Target, an HTH gntR-type domain-containing protein from Actinomycetes: MQTMSERGRVVPARRRGLADEVADRIREAVFDGTYAPGAQLREVELSGDMDVSRGPVREALRLLERQGLVHCAWHRGTTVTSLTADDVAELDSLRGALEDLAVREVIARASDEDLASIAKTADMMERAADAHEMVRCDIAFHDAVFAATGHRRLAEAWDGIRCQVHLFLLTRIGRSTRGYLDRIPREHRELLAALRARDTDTALELFARHRRHAVDVITGSAEPGSGSGSGSGSNQHIAHEETQA
Starting binder, a nanobody, numbered sequentially like the target: QVQLQESGGGLEQAGDSLRLSCAASGLTFSFYAMGWFRQAPGKEREFVAYISSLGGITYYTNSVKGRFTISRDNAKNTVYLQMNSLKPEDTAVYYCARVLGFYNRITEDYVLYWGQGTQVTVSS

In silico complex, binder last:
Amino acid sequence: MQTMSERGRVVPARRRGLADEVADRIREAVFDGTYAPGAQLREVELSGDMDVSRGPVREALRLLERQGLVHCAWHRGTTVTSLTADDVAELDSLRGALEDLAVREVIARASDEDLASIAKTADMMERAADAHEMVRCDIAFHDAVFAATGHRRLAEAWDGIRCQVHLFLLTRIGRSTRGYLDRIPREHRELLAALRARDTDTALELFARHRRHAVDVITGSAEPGSGSGSGSGSNQHIAHEETQA
Amino acid sequence: QVQLQESGGGLEQAGDSLRLSCAASGLTFSFYAMGWFRQAPGKEREFVAYISSLGGITYYTNSVKGRFTISRDNAKNTVYLQMNSLKPEDTAVYYCARVLGFYNRITEDYVLYWGQGTQVTVSS
Repeated sequence: MQTMSERGRVVPARRRGLADEVADRIREAVFDGTYAPGAQLREVELSGDMDVSRGPVREALRLLERQGLVHCAWHRGTTVTSLTADDVAELDSLRGALEDLAVREVIARASDEDLASIAKTADMMERAADAHEMVRCDIAFHDAVFAATGHRRLAEAWDGIRCQVHLFLLTRIGRSTRGYLDRIPREHRELLAALRARDTDTALELFARHRRHAVDVITGSAEPGSGSGSGSGSNQHIAHEETQA
Repeated sequence: QVQLQESGGGLEQAGDSLRLSCAASGLTFSFYAMGWFRQAPGKEREFVAYISSLGGITYYTNSVKGRFTISRDNAKNTVYLQMNSLKPEDTAVYYCARVLGFYNRITEDYVLYWGQGTQVTVSS
């Protein structure tokens, strides 16, 4: 039996669904590289491209700003988030704090079924068709780790940063070698093995090393042995390589 | 523990409609893309429909496009499959699935959690 609220609706959920559709499509375009970090997202152009009015577009951009995927400059428009070196450092330290707690909770409490779910994401990563798909599997691995904690507030904290972690890992793709991309599935199998062994010290060490490796790829865009970067420069702005058609 | 439980299957005549439901527990439902798969007798399990975490993006296998509609109610942790204009070829066990969000290329290799399945039988 339907409630009175359904009887009283003037406009079905269509309008809210449209803003959600726009948000999902923009987010997908960011994650597949169609909208590069720093790209300007203009309401009029998005409205025309998606054949929707400006209202749903504006609502979608607000949702994406709450997720950290776009940044709305004061009346200057909206851009896809571009993570600076300072942003990466802050994101990494926060991710590290959350992951340290997650690792401890998983080792203390996760069932074999929870561990099997994490393992499934590692298996998917090995079958990834391209680097963008591999990053989605990478995020899914960490989602499964946080889900396995049974710690609702921790999972919610992860959800608050996971979109920016996704952007961070996408930046890694643009700066990575084939050898590095081939290592990612192996690194995740090692993380999983440490979780299965319930070896807290090893798991914490491996997760920290894994995070450091990703940060080094991005912040050390000069090659590891180059020295040609000449400086101990810190806080370098991390520029995403432009995708050219 | 993540659990997905389908309901609403049954015996229908060709041309009829049926609505399947899948209740999710043990996960934060609004973070996950969901899908429906089906397995006909003697065939491999195949993708039917996909819905993104907010419900804004949907995809369907060609044989059901225009007839089936996937939807979700995140407040009730439930995903639905509305099946209209049923055909004998739709006869299968239907499975709810939590899927990785590769919305235009979804196979069972990208399913993280499976439901138990519900039988749909369509007679001519």

The structures here are computed models, and computation, not experiment, also decides whether each change strengthens, weakens or preserves binding.

Problem: The starting binder is the first reference. In its third binding loop, CDR3, what does R105H do?

Solution: Predicted affinity is lower, so the reference stays. Arg105 forms a salt bridge with the target's Glu133, while His105 makes no lasting contact with the target. A likely reason is that a charge-based contact disappears and nothing takes its place.

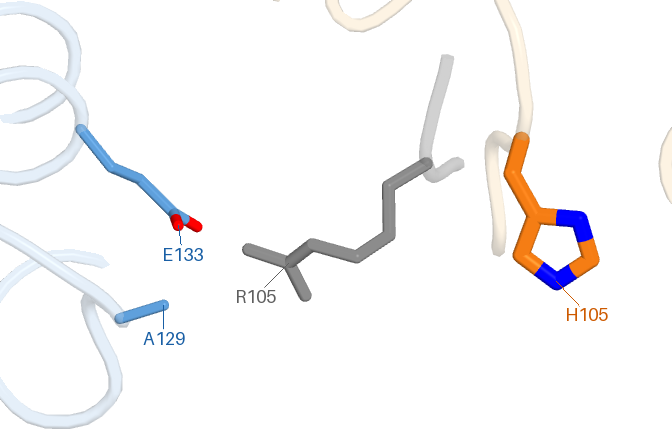
R105H in close-up, with the old side chain gray, the new one orange, and the target's Ala129 and Glu133 blue. Here and below, any dashes link polar atoms that lie close in one sampled model; the description keeps to bonds found in a majority of the models.

Problem: Two mutations arrive together, F31M in CDR1 and G56D in CDR2. How does the pair fare against the same reference?

Solution: Predicted affinity is much lower, and the reference is kept. Phe31 packs against the target's Asp159, and Gly56 uses its backbone to hydrogen-bond the target's Asp24. The model finds no dependable placement for the variant, so its new contacts can't be read. Asp56 would bring a negative charge towards Asp24, which may hurt, but this round can't divide the blame between the two mutations.

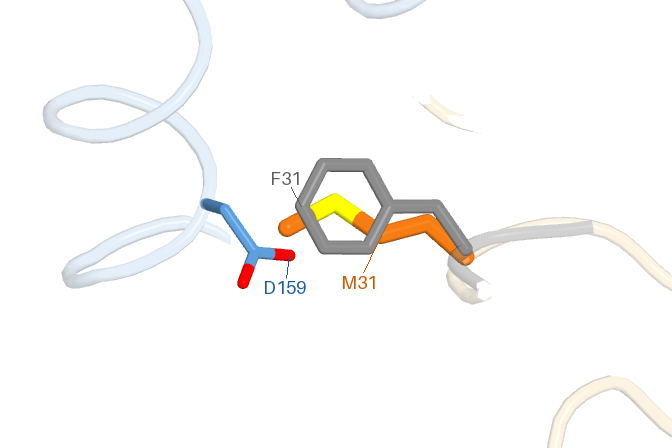
F31M laid onto the earlier design's pose, beside the target's Asp159.

Problem: What happens when G56H is made alone, at the same CDR2 position?

Solution: This single mutation also leaves predicted affinity much lower, and the reference is unchanged. Gly56 again starts with its backbone hydrogen bond to the target's Asp24, and again the variant has no reliable modelled pose. Since histidine brings no negative charge, bulk is the simpler suspicion: there may be little room for a side chain here.

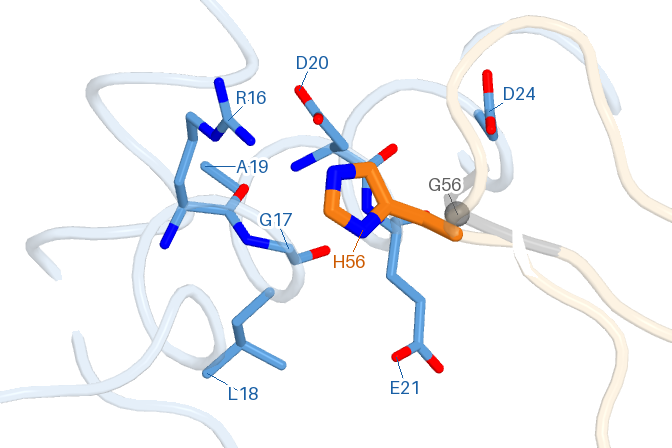
G56H laid onto the earlier design's pose, near the target's Asp20, Glu21 and Asp24.

Problem: CDR3 now takes two mutations, R105G and Y110D. What is the combined effect?

Solution: Predicted affinity is lower, and the reference stays. In the reference, Arg105 has its salt bridge with the target's Glu133, and Tyr110 both packs on that residue and hydrogen-bonds to it. Gly105 has no lasting contact, and Asp110 only grazes the target's Met124. The binder's Leu100 gains packing on the target's Arg136, which evidently doesn't compensate. Losing the large aromatic ring at 110 may matter, though the two mutations are not separated here.

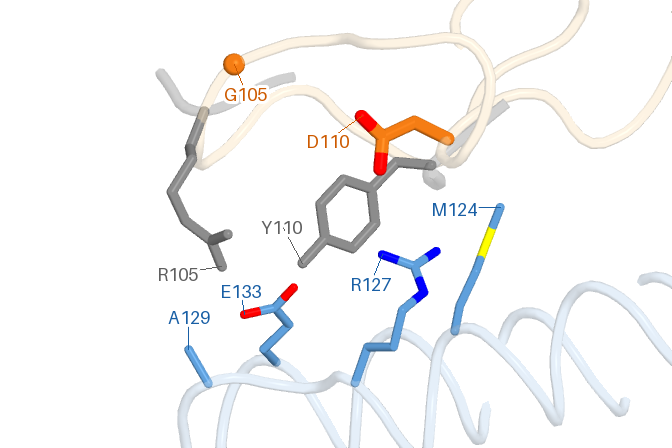
R105G and Y110D, with the target's Met124, Arg127, Ala129 and Glu133.

Problem: Neighbouring CDR2 glycines are replaced together, by G55D and G56V. Does the loop accept this?

Solution: Predicted affinity is much lower, so the reference remains. Gly55 has only a marginal contact with the target's Asp24, whereas Gly56 holds it by a backbone hydrogen bond. No trustworthy pose emerges for the variant. Valine adds bulk at 56, in keeping with the suspicion that space is short, but Asp55 may contribute too.

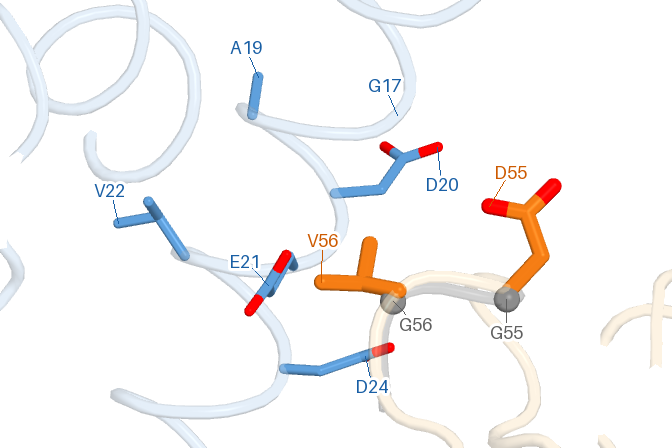
G55D and G56V laid onto the earlier design's pose, near the target's Asp20, Glu21 and Asp24.

Problem: In CDR1, F31L and Y32F are made side by side. What do they do?

Solution: Predicted affinity is higher, and this design becomes the new reference. Leu31 still packs on the target's Asp159, as Phe31 did. Tyr32 has no lasting contact, but Phe32 packs on the target's Asp143. The added contact at 32 is a plausible source of the gain, although the round doesn't isolate either mutation.

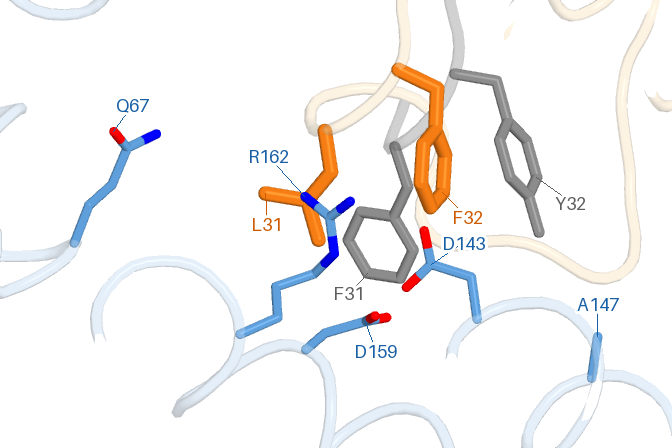
F31L and Y32F, with the target's Gln67, Asp143, Ala147, Asp159 and Arg162.

Problem: Starting from the new reference, what does F32E do in CDR1?

Solution: Predicted affinity is lower, and Phe32 is retained. Its packing on the target's Asp143 gives way to a glutamate close to that same aspartate. Two negative charges probably repel each other here. Nearby, the binder's Thr28 loses a hydrogen bond to the target's Asp159 and Arg98 loses its salt bridge with Asp143, while Leu31 picks up packing on the target's Arg162.

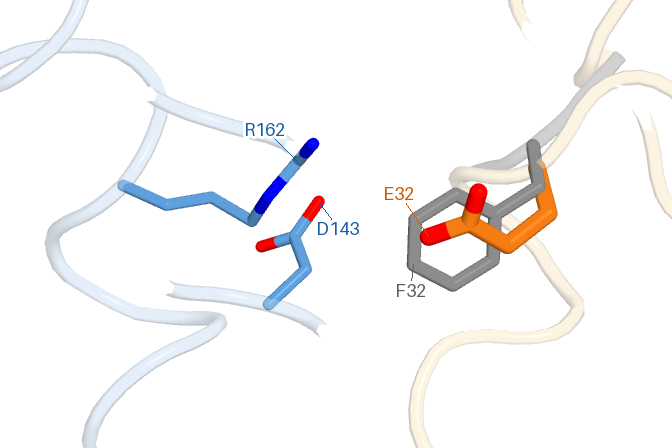
F32E, with the target's Asp143 and Arg162.

Problem: Two CDR3 mutations come next, L100I and R105M. How does the pair compare with the reference?

Solution: The pair gives higher predicted affinity and becomes the new reference. Leu100 packs on the target's Cys137; Ile100 packs instead on Met124, Arg136 and Ala140. Met105 gives up the salt bridge with Glu133 and keeps only a slight contact there. The binder's Leu112 shifts its packing from the target's Met124 to Ser117, and Tyr113 loses its packing on Ser117. Broader nonpolar contact at 100 may outweigh the lost salt bridge, but neither mutation is tested alone.

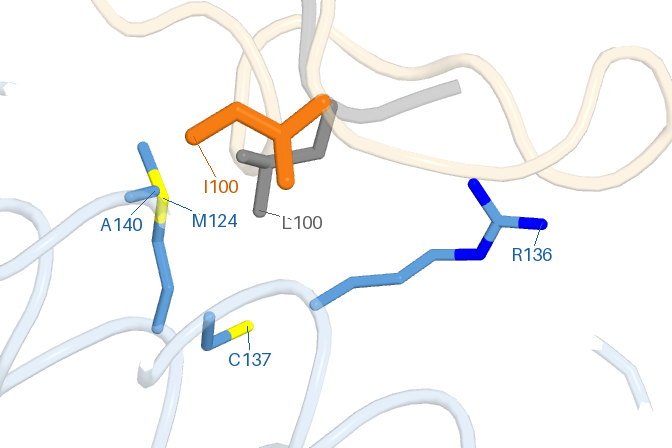
L100I, with the target's Met124, Arg136, Cys137 and Ala140.

Problem: Near the end of CDR3, V111L and Y113L are introduced together. What follows?

Solution: Predicted affinity is much lower, leaving the reference in place. Val111 makes a backbone hydrogen bond to the target's Lys120, and Tyr113 has faint contacts with Ser117, Ala144 and Ala147. The variant's pose is too uncertain to show what replaces them. These modest contacts don't explain so large a drop, nor does the round show which leucine is responsible.

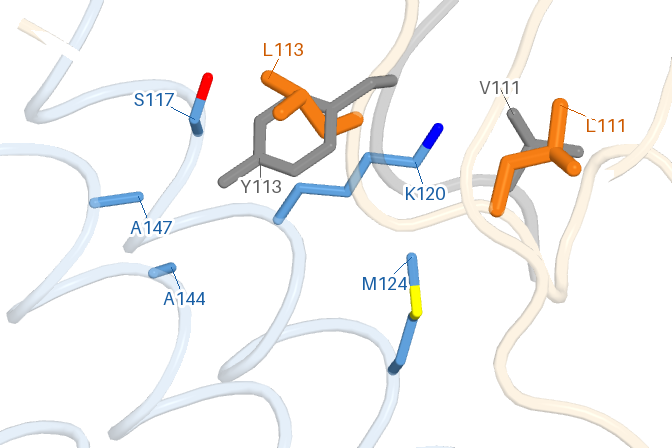
V111L and Y113L, with the target's Ser117, Lys120, Met124, Ala144 and Ala147.

Problem: I57A in CDR2 is paired with R98G in CDR3. Can the binder do with less side chain at both places?

Solution: Predicted affinity is much lower, and the reference holds. Ile57 packs on the target's Asp24 and Arg25. Arg98 forms a salt bridge with the target's Asp143, though it also sits near the like-charged Arg162. With no dependable pose for the variant, only the old contacts can be discussed. Both mutations strip away side chain that touches the target, a reasonable cause for the drop, but their shares are unknown.

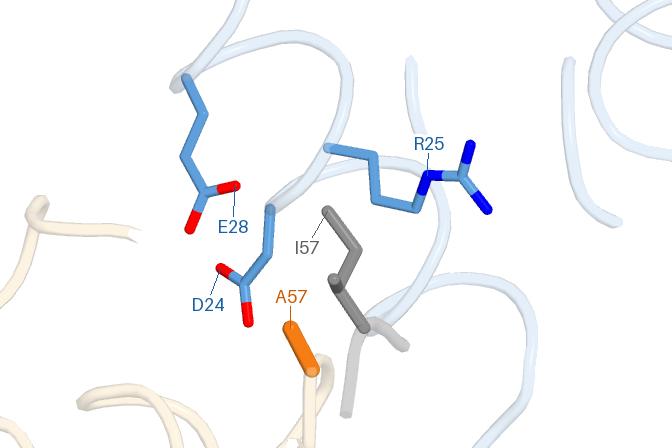
I57A, with the target's Asp24, Arg25 and Glu28.

Problem: What does L54K do in CDR2, where the target offers acidic residues?

Solution: Predicted affinity is much lower, so Leu54 remains in the reference. It packs on the target's Asp20 and Asp24 and has a backbone hydrogen bond to Asp24. Lysine's positive charge might be expected to suit two aspartates, yet the variant has no reliable pose. Perhaps the longer, charged side chain can't replace leucine's compact nonpolar packing; the contacts alone don't settle it.

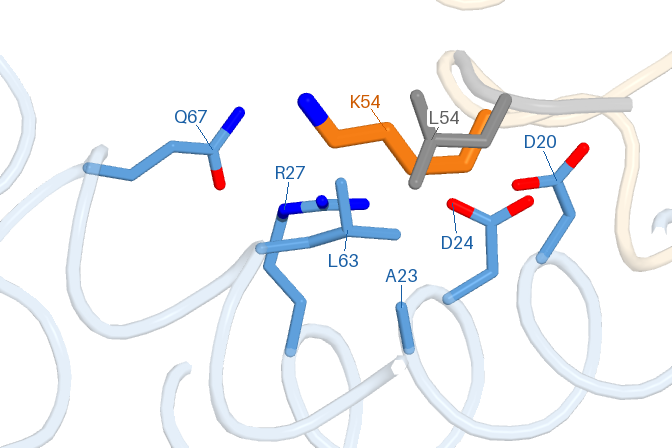
L54K laid onto the earlier design's pose, near the target's Asp20, Asp24, Arg27 and Leu63.

Problem: Back in CDR3, what is the effect of Y110N by itself?

Solution: Predicted affinity is lower, and the reference keeps Tyr110. That tyrosine packs on the target's Met124 and Glu133 and hydrogen-bonds to Glu133; Asn110 has just a marginal contact with Met124. Elsewhere, the binder's Phe102 gains packing on the target's Glu28, and Glu108 gains a backbone hydrogen bond to Lys120. The likeliest loss is the broad aromatic surface, which asparagine is too small to replace.

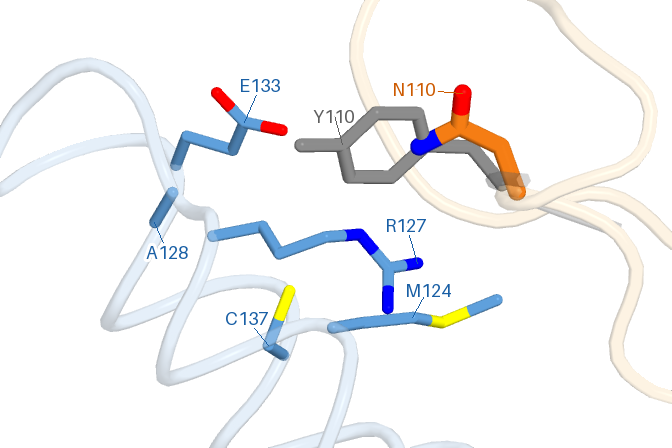
Y110N, with the target's Met124, Arg127, Glu133 and Cys137.

Problem: G56N in CDR2 and L112T in CDR3 are combined. What happens to the reference's binding?

Solution: Predicted affinity is much lower, and neither mutation is adopted. Gly56 makes its backbone hydrogen bond to the target's Asp24, while Leu112 packs on Ser117 and Thr121. The variant can't be placed with confidence. Crowding at 56 could account for the result, since G56H alone has an equally severe outcome, so the effect of L112T stays unknown.

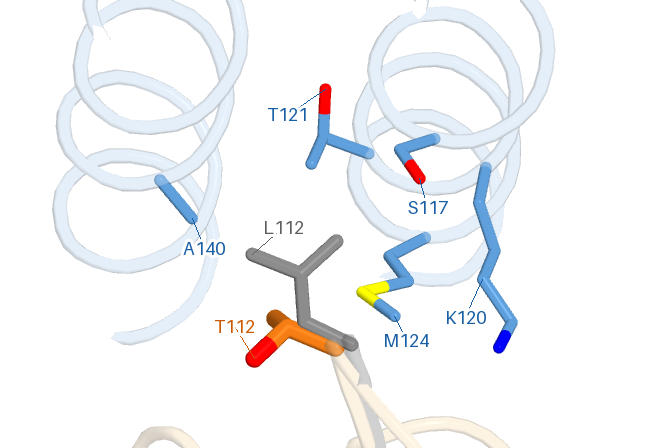
L112T laid onto the earlier design's pose, near the target's Ser117, Thr121, Met124 and Ala140.

Problem: What does F102E do in CDR3?

Solution: Predicted affinity is essentially unchanged, and the reference keeps Phe102. Phe102 packs on the target's Asp32 and Arg136. Glu102 packs on Glu28 instead, despite their matching negative charges. The binder's Ile100 gains packing on the target's Cys137, while Leu112 loses its packing on Ser117. These gains and losses may roughly cancel, though the contacts can't prove it.

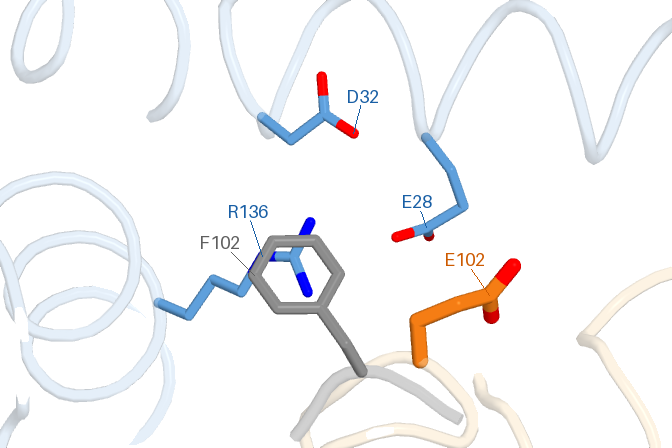
F102E, with the target's Glu28, Asp32 and Arg136.

Problem: Y110F removes only the hydroxyl group from Tyr110 in CDR3. Does that matter?

Solution: Predicted affinity is higher, and the mutation enters the reference. Tyr110 packs on the target's Met124 and Glu133 and hydrogen-bonds to Glu133. Phe110 gives up both Glu133 contacts and packs on Met124, Arg127 and Cys137. Around it, Ile100 gains Cys137, Phe102 exchanges Asp32 and Arg136 for Glu28, and Met105 gains Arg136, while Val111 loses its backbone hydrogen bond to Lys120. A fully nonpolar ring probably suits Met124 and Cys137 better.

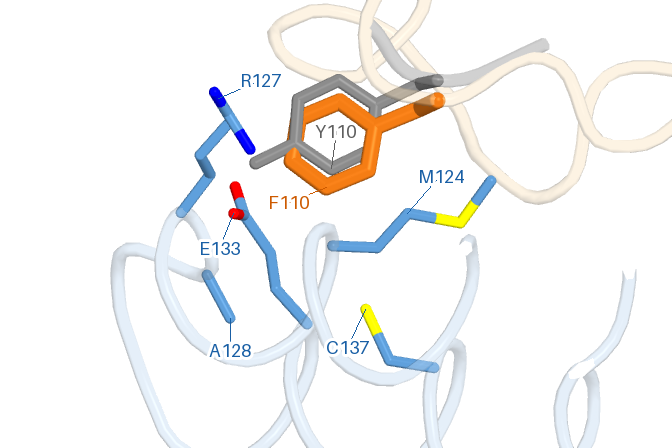
Y110F, with the target's Met124, Arg127, Glu133 and Cys137.

The best design overall is this last reference, which carries F31L, Y32F, L100I, R105M and Y110F, and its predicted affinity is much higher than the starting binder's: QVQLQESGGGLEQAGDSLRLSCAASGLTFSLFAMGWFRQAPGKEREFVAYISSLGGITYYTNSVKGRFTISRDNAKNTVYLQMNSLKPEDTAVYYCARVIGFYNMITEDFVLYWGQGTQVTVSS

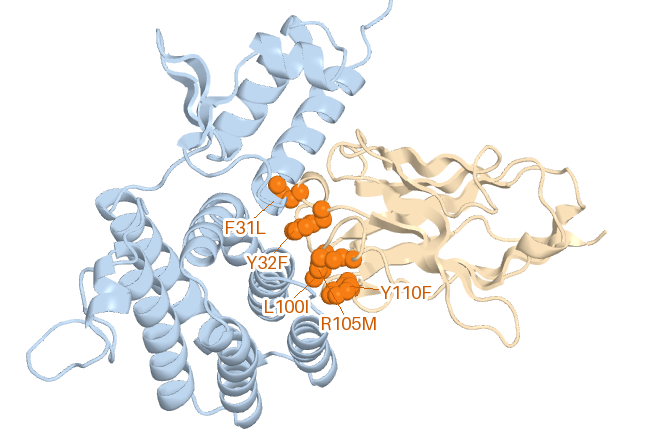
The whole complex, with the target pale blue, the binder pale orange, and the side chains that differ from the start shown as orange spheres.

What does this target want from a binder? The predictions favor a closely fitting CDR2 against the target's Asp20, Asp24 and Arg25. Gly56 is the clearest case: every replacement tried there accompanies a severe drop, and histidine does so alone, so the position is best left without a side chain. Leu54 should stay compact and nonpolar, since lysine fails there despite the nearby acids. Ile57 probably deserves keeping, though it was tested only alongside Arg98, whose salt bridge with the target's Asp143 also looks worth preserving.

In CDR1, the predictions favor a nonpolar residue at 31 and an aromatic one at 32. The leucine and phenylalanine there were gained together, so their credit is shared, but a negative charge at 32, close to Asp143, is best avoided.

In CDR3, position 110 wants an aromatic ring. Phenylalanine does better than tyrosine, asparagine does worse, and aspartate does worse in company with R105G. The hydrogen bond to Glu133 therefore seems dispensable, but the ring does not. Isoleucine at 100 and methionine at 105 are favored as a pair; at 105, histidine is a poor substitute for arginine. Position 102 appears tolerant, accepting phenylalanine or glutamate about equally. Caution is sensible at 111, 112 and 113, where changes came only in combinations that failed and no single culprit can be named.